Scientist: The target is a PIN family toxin component of a toxin-antitoxin system from Bacteroidota, with the sequence: MPHPGRLRLVVDTNIISYLLTSSFTSLVNGWRTGRFVVLFSEPQINELLDVLSRPRIRNRVPERIANTFITALRRNATRVETTSIVDVCRDKKDNFLLALAQDGLADLLITGDENLLVVERFGGTIILSPSEFTSAFN

The starting nanobody, numbered sequentially along its chain, is: EVQLVESGGGLVQAGGSLRLFCAASGFTVSDYAMAWLRQAPGKRREWVALIRRSGSAVYADSVKDRFTISRDNAKNTVSLQMNSLKPEDTAIYFCARSNPYGVDLWGQGTQVTVSS

A model of the two together, with the target as the first chain:
Amino acid sequence: MPHPGRLRLVVDTNIISYLLTSSFTSLVNGWRTGRFVVLFSEPQINELLDVLSRPRIRNRVPERIANTFITALRRNATRVETTSIVDVCRDKKDNFLLALAQDGLADLLITGDENLLVVERFGGTIILSPSEFTSAFN
Amino acid sequence: EVQLVESGGGLVQAGGSLRLFCAASGFTVSDYAMAWLRQAPGKRREWVALIRRSGSAVYADSVKDRFTISRDNAKNTVSLQMNSLKPEDTAIYFCARSNPYGVDLWGQGTQVTVSS
Repeated sequence: MPHPGRLRLVVDTNIISYLLTSSFTSLVNGWRTGRFVVLFSEPQINELLDVLSRPRIRNRVPERIANTFITALRRNATRVETTSIVDVCRDKKDNFLLALAQDGLADLLITGDENLLVVERFGGTIILSPSEFTSAFN
Repeated sequence: EVQLVESGGGLVQAGGSLRLFCAASGFTVSDYAMAWLRQAPGKRREWVALIRRSGSAVYADSVKDRFTISRDNAKNTVSLQMNSLKPEDTAIYFCARSNPYGVDLWGQGTQVTVSS
């Protein structure tokens, strides 16, 4: 897969705990160093900040990594106002992720959701599982 | 009973080609994403290529345009055609069955050595 400069990514928030484990550090490190631009809607940022502030999440995510991610969300998150109406998937939350990807001009949408994965490509956005992303971006 | 068995590894000169094969038993390869990973001495295991259930493929940048992953559903096999081999391609190559989050079944690996 070509690397046309800084890739713009939408990440399904359902995989955030997986995203923050050591097994998926390539995405997080790429975001920190500017290799990737990670796109969020404002509601997603607020949800993530709330969830990641809870002590129970510490059992799944190293505290240092969670605190680093919270700091990045507060200071440097790339926010996208989602205005497109998408009706490709049966599930409305999947359509919201596609709308975010469209309005944010995402190159990639990373998800574990088979309903999204079967779509494979939405406009200029390629839909990848975490495994497929890691295969392409070590 | 469920297993992956790699073959086709060996010694090859730089610039040469080699084809790896992976025979699956106990499941149907077309029902899963299948992958090749590799591990060079002293390095972390890295993804090389993945073939989706649909048949579309994803490649690491380091092997793009040189390697081709393919699947033979009739033989229940996955293969990796490796062209224009370089010494840095030297590694143990593993066939893998992938779910969306990682590898859930590993082969034993086959050695590929690329000499100058």

Colleague: All structures and binding effects here are computed predictions rather than measurements, so they may be mistaken.

Scientist: What does L50F do? The binder's L50, in CDR2, rests against the target's E132.

Colleague: The mutant scores far below the starting sequence, with no reliable binding position predicted. The ring may be too bulky for the space beside E132.

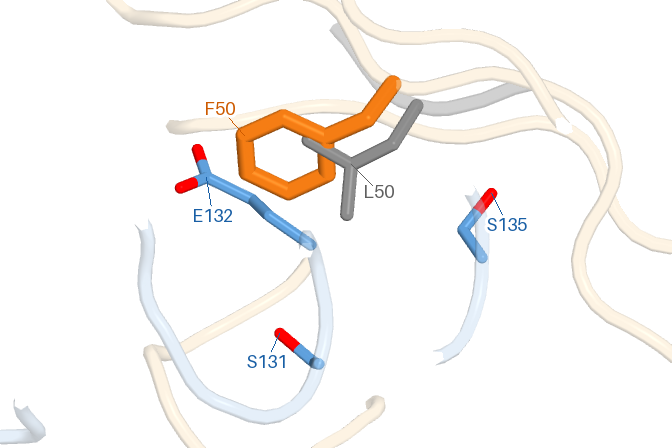
L50F near target S131, E132 and S135, with the old side chain gray, the new one orange and target residues blue. Only one of the repeated predictions is pictured each time, with dashes for its possible hydrogen bonds; the text counts only contacts that most of the models share.

Scientist: How about Y59L with Y101W? Y59 in CDR2 grazes target S135 and A136. Y101 in CDR3 lies against target I15, Y18, G112 and P130, and its backbone hydrogen-bonds to Y18 and S131.

Colleague: The modelled interface deteriorates sharply, leaving no dependable placement. Y101 has more contacts to lose, but the two swaps can't be separated.

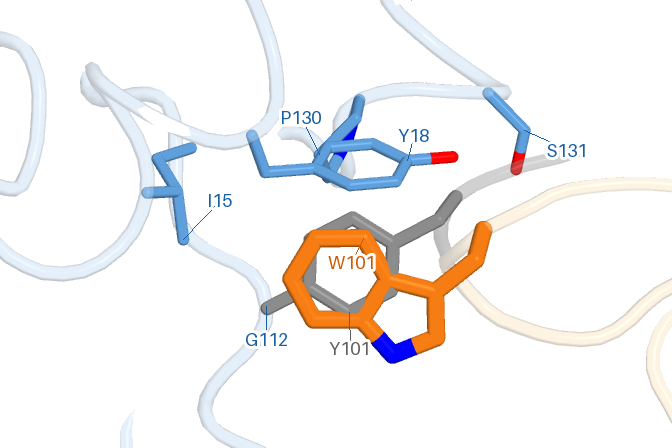
Y101W among target I15, Y18, G112, P130 and S131.

Scientist: And R52Y with N99R? R52 in CDR2 forms salt bridges with target E120 and E132 and hydrogen-bonds to the backbone of I127. In CDR3, N99's backbone bonds to target S131.

Colleague: This pair scores far below the parent sequence and finds no convincing fit. Tyrosine cannot form those salt bridges, a plausible cause, though N99R may contribute.

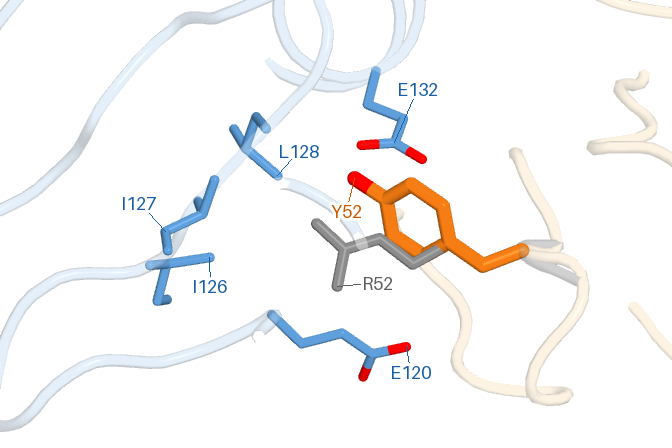
R52Y overlaid on the parent's pose, near target E120, I127 and E132.

Scientist: What about A33R with S54R? A33 in CDR1 makes no lasting contact, and S54 in CDR2 hydrogen-bonds to target E120.

Colleague: The modelled interface improves, and this mutant becomes the parent sequence. R33 forms salt bridges with target E114 and E132, while R54 leans on E120 and bonds to the backbone of V118. R52 loses its bridge to E120, and Y101 and G102 lose their backbone bonds to S131. Added positive charge on an acidic surface probably outweighs those losses.

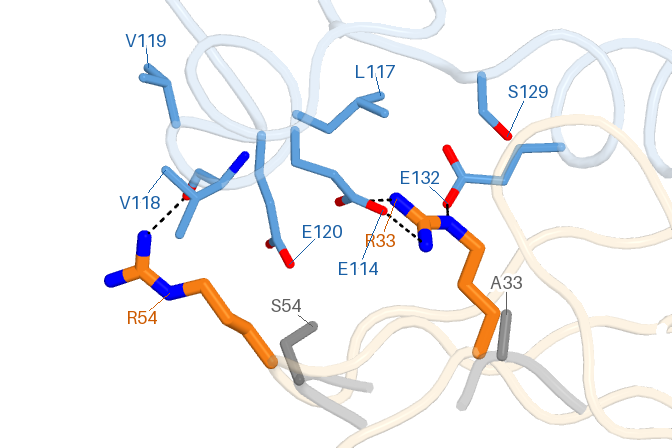
A33R and S54R near target E114, V118, E120 and E132.

Scientist: What happens with P100W? This CDR3 proline sits against target G112 and L117, with backbone hydrogen bonds to S129 and S131.

Colleague: It scores far below the parent sequence, and its placement is uncertain. Tryptophan is probably too large where the loop's backbone comes so close to the target.

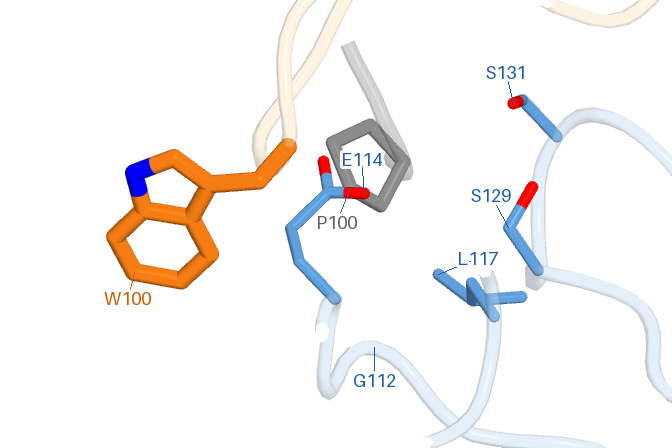
P100W overlaid on the parent's pose, near target G112, L117, S129 and S131.

Scientist: Take S56K with V58M, both in CDR2. S56 brushes target E120, and V58 contacts S135 and A136.

Colleague: The modelled interface deteriorates badly. K56 lands near the target's R121, M58 shifts to L128 and E132, and R52 loses contact with E120. Repulsion from R121 may be responsible, although methionine could share the blame.

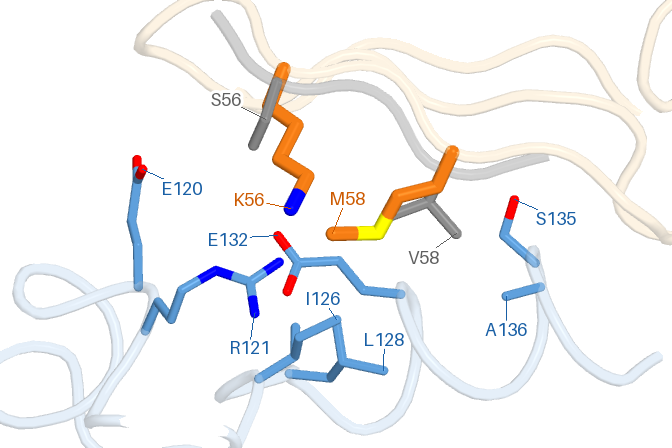
S56K and V58M near target E120, R121, L128 and E132.

Scientist: And S56G with Y59F? Both old residues make only glancing contact, S56 with target E120 and Y59 with S135 and A136.

Colleague: That scores below the parent sequence. G56 has no consistent contact, and F59 skims the same residues as before. Such small contact changes don't clearly explain the drop.

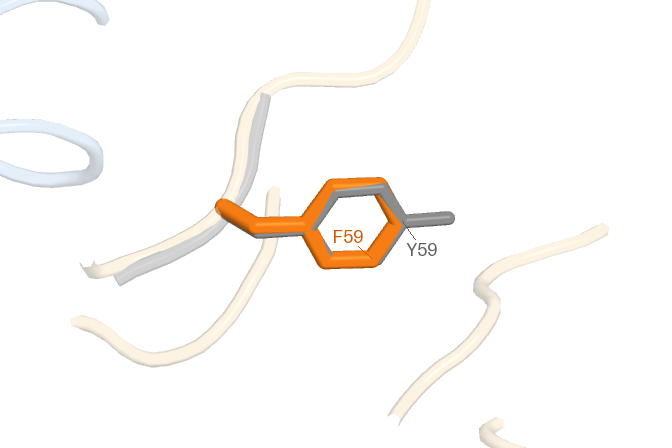
Y59F, with no target residue near enough to be drawn.

Scientist: How does R54Y fare with P100L? R54 touches target E120 and bonds to V118's backbone. P100 contacts G112 and L117 and bonds to S129 and S131.

Colleague: The modelled interface deteriorates. Y54 rests on V118 without the hydrogen bond. L100 adds contact with E114 and keeps the S131 bonds, but loses the one to S129. Elsewhere, V58 gains contact with the target while R33, R52 and Y101 each lose some. The missing charge and hydrogen bonds may matter, but neither swap is isolated.

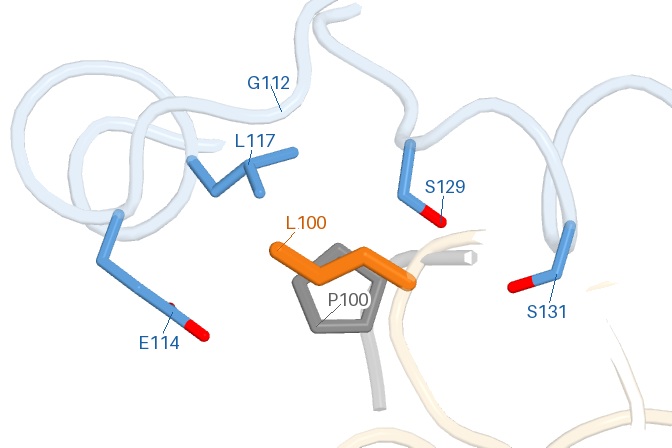
P100L near target G112, E114, L117, S129 and S131.

Scientist: What of L50Y with Y101H? L50 meets target E132, and Y101 contacts I15, Y18, G112 and P130.

Colleague: The mutant falls far below the parent sequence, with no trustworthy binding position. Tyrosine may crowd position 50, as phenylalanine seemed to, and the smaller, more polar histidine may suit Y101's largely nonpolar patch poorly.

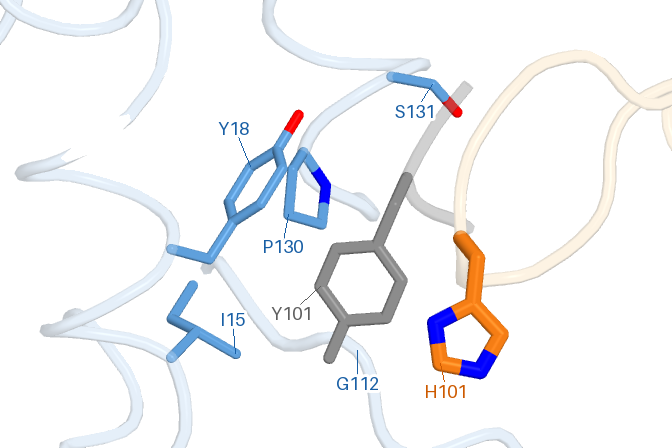
Y101H overlaid on the parent's pose, near target I15, Y18, G112 and P130.

Scientist: And L50Q with R52N? Both old residues touch target E132, R52 through a salt bridge, and R52 also reaches E120 and I127.

Colleague: The modelled interface deteriorates severely, and no clear arrangement emerges. Asparagine lacks arginine's reach and charge, and glutamine puts a polar group in place of leucine. Either could be enough.

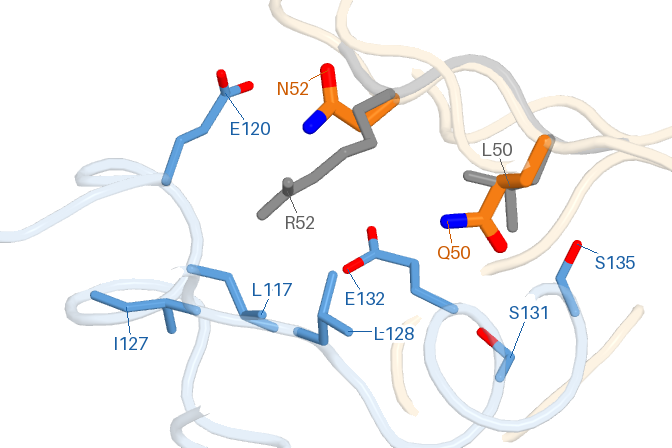
L50Q and R52N overlaid on the parent's pose, near target E120, I127 and E132.

Scientist: Consider P100W with Y101V. P100 lies against target G112 and L117, and Y101 against I15, Y18, G112 and P130.

Colleague: It scores far below the parent sequence, without a credible placement. P100W did that alone, so we learn little about valine beyond its failure to compensate.

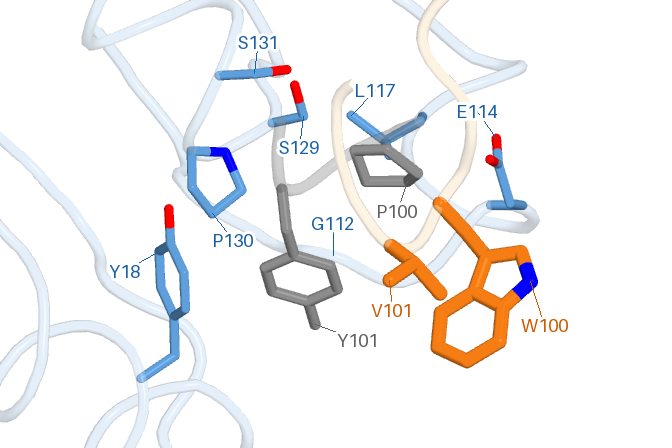
P100W and Y101V overlaid on the parent's pose, near target Y18, G112, L117 and P130.

Scientist: What about R54K with G102L? R54 engages target V118 and E120, while G102 in CDR3 only just reaches S131.

Colleague: There is a large deterioration in the modelled interface, and the binder's position becomes uncertain. Lysine keeps the charge, so I suspect the leucine, added where glycine had no side chain.

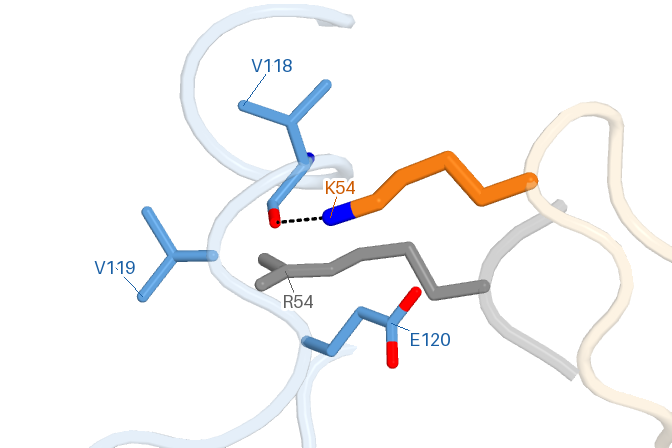
R54K near target V118, V119 and E120.

Scientist: And R54K alone, replacing the arginine that meets target V118 and E120?

Colleague: It scores about level with the parent sequence, which is kept. Lysine makes the same backbone bond to V118 and the same contact with E120. That implicates G102L in the previous mutant, perhaps because the loop needs glycine's small size or flexibility.

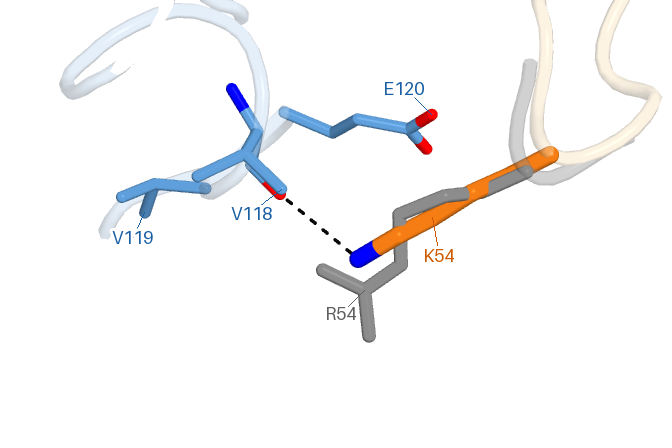
The single swap R54K beside target V118, V119 and E120.

Scientist: What does R52A do? R52 touches target E120, bonds to I127's backbone and forms a salt bridge with E132.

Colleague: The mutant scores far below the parent sequence and has no dependable fit. Alanine can make neither the bond nor the bridge. As a lone swap, it is direct evidence that R52 anchors the predicted complex.

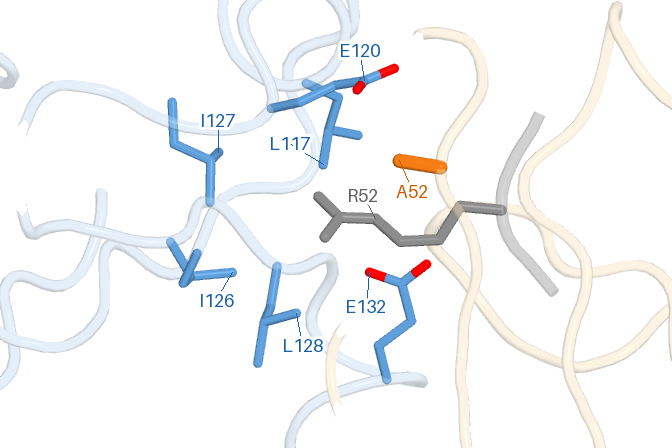
R52A near target E120, I127 and E132.

Scientist: How about L50Q with Y101L? L50 adjoins target E132, and Y101 covers I15, Y18, G112 and P130.

Colleague: The modelled interface deteriorates steeply, with no settled position. Leucine may not cover the patch as a ring does, but L50Q appeared in another poor mutant, so the cause is unresolved.

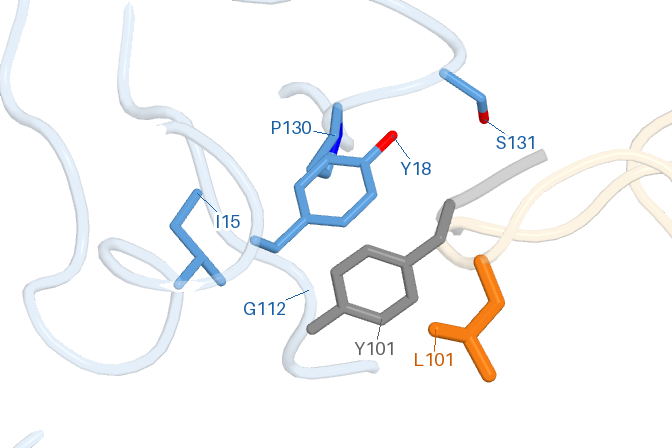
Y101L overlaid on the parent's pose, near target I15, Y18, G112 and P130.

Scientist: And S98V? S98 in CDR3 hydrogen-bonds to target S131.

Colleague: It scores above the parent sequence and replaces it. V98 only grazes S131. L50 gains contact with target S135, while the binder's A60 loses its backbone bond to that residue. The serine's bond is evidently dispensable. Valine might settle the loop better, but the contacts don't establish why.

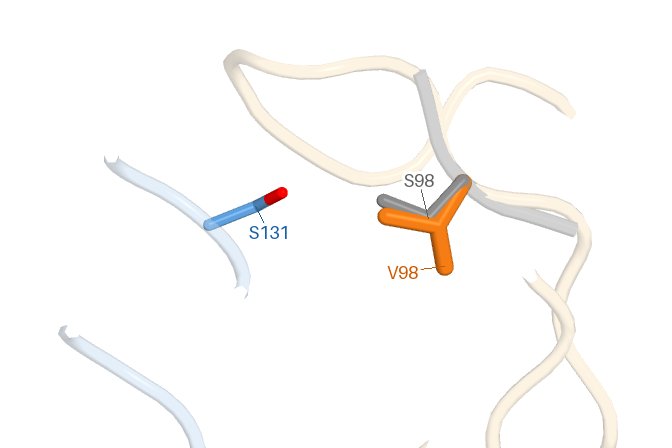
S98V beside target S131.

Scientist: What about V58I with Y59K? V58 rests on target S135 and A136, which Y59 touches lightly.

Colleague: The modelled interface improves, and both swaps join the parent sequence. I58 contacts target E132 and A136, while K59 makes no persistent contact. Isoleucine's extra carbon may fit better against the target's helix, though lysine's charge could also help.

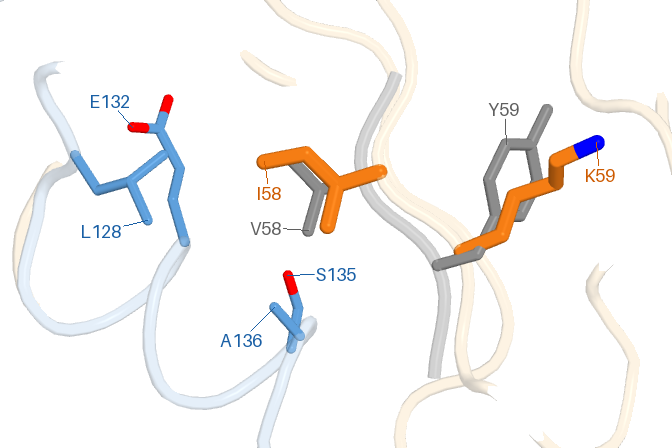
V58I and Y59K near target L128, E132, S135 and A136.

Scientist: What happens with R33E? R33 forms salt bridges with target E114 and E132.

Colleague: This scores far below the parent sequence, which stays. E33 still touches E132, but now like charges meet and both bridges are gone, the likeliest reason for the drop. Hydrogen bonds from S56 to E120 and from P100 to S129 also disappear. Y101 and G102 regain their backbone bonds to S131, and Y101 its contact with G112, without making up for it.

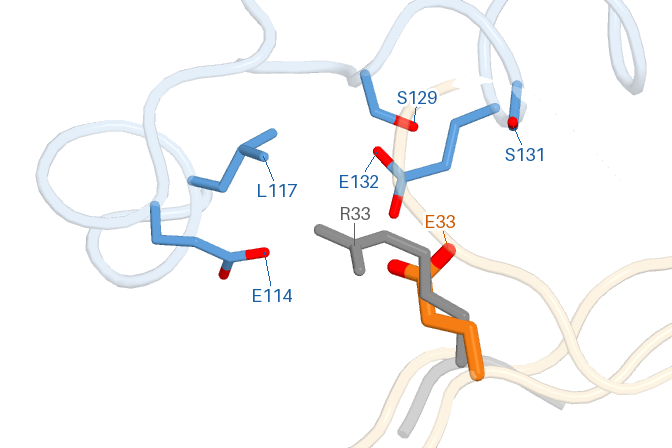
R33E near target E114, S129, S131 and E132.

Scientist: Which design comes out best overall?

Colleague: The one carrying A33R, S54R, V58I, Y59K and S98V. It scores far above the start, with a confidently predicted interface, and its sequence is: EVQLVESGGGLVQAGGSLRLFCAASGFTVSDYRMAWLRQAPGKRREWVALIRRRGSAIKADSVKDRFTISRDNAKNTVSLQMNSLKPEDTAIYFCARVNPYGVDLWGQGTQVTVSS

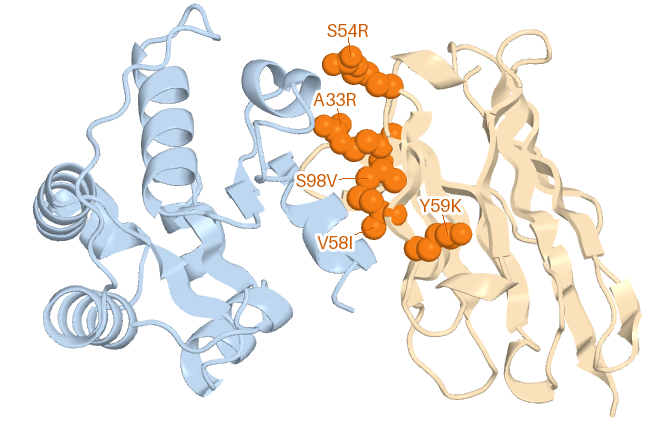
The final complex, with the target pale blue, the binder pale orange and side chains that differ from the start as orange spheres.

Scientist: So what does this target want from a binder?

Colleague: The predictions favor long, positive side chains facing its acidic E114, E120 and E132. On the binder, that means arginine at 33 and 52, and arginine or lysine at 54. R53 also pairs with E114, though it is never varied. Along the target's helix from S131 to A136, they favor moderately sized nonpolar residues, L50 and I58, beside the framework's unchanged W47. In CDR3 they favor V98, backbone bonds from N99 and P100 to target S131, and a small G102. Y101 covers target I15, Y18 and P130 and seems worth keeping, although it is never swapped alone.

They disfavor negative charge at 33, removing R52, rings at 50, tryptophan at 100 and leucine at 102. Even positive charge needs careful placement, since at 56 it may be repelled by the target's R121.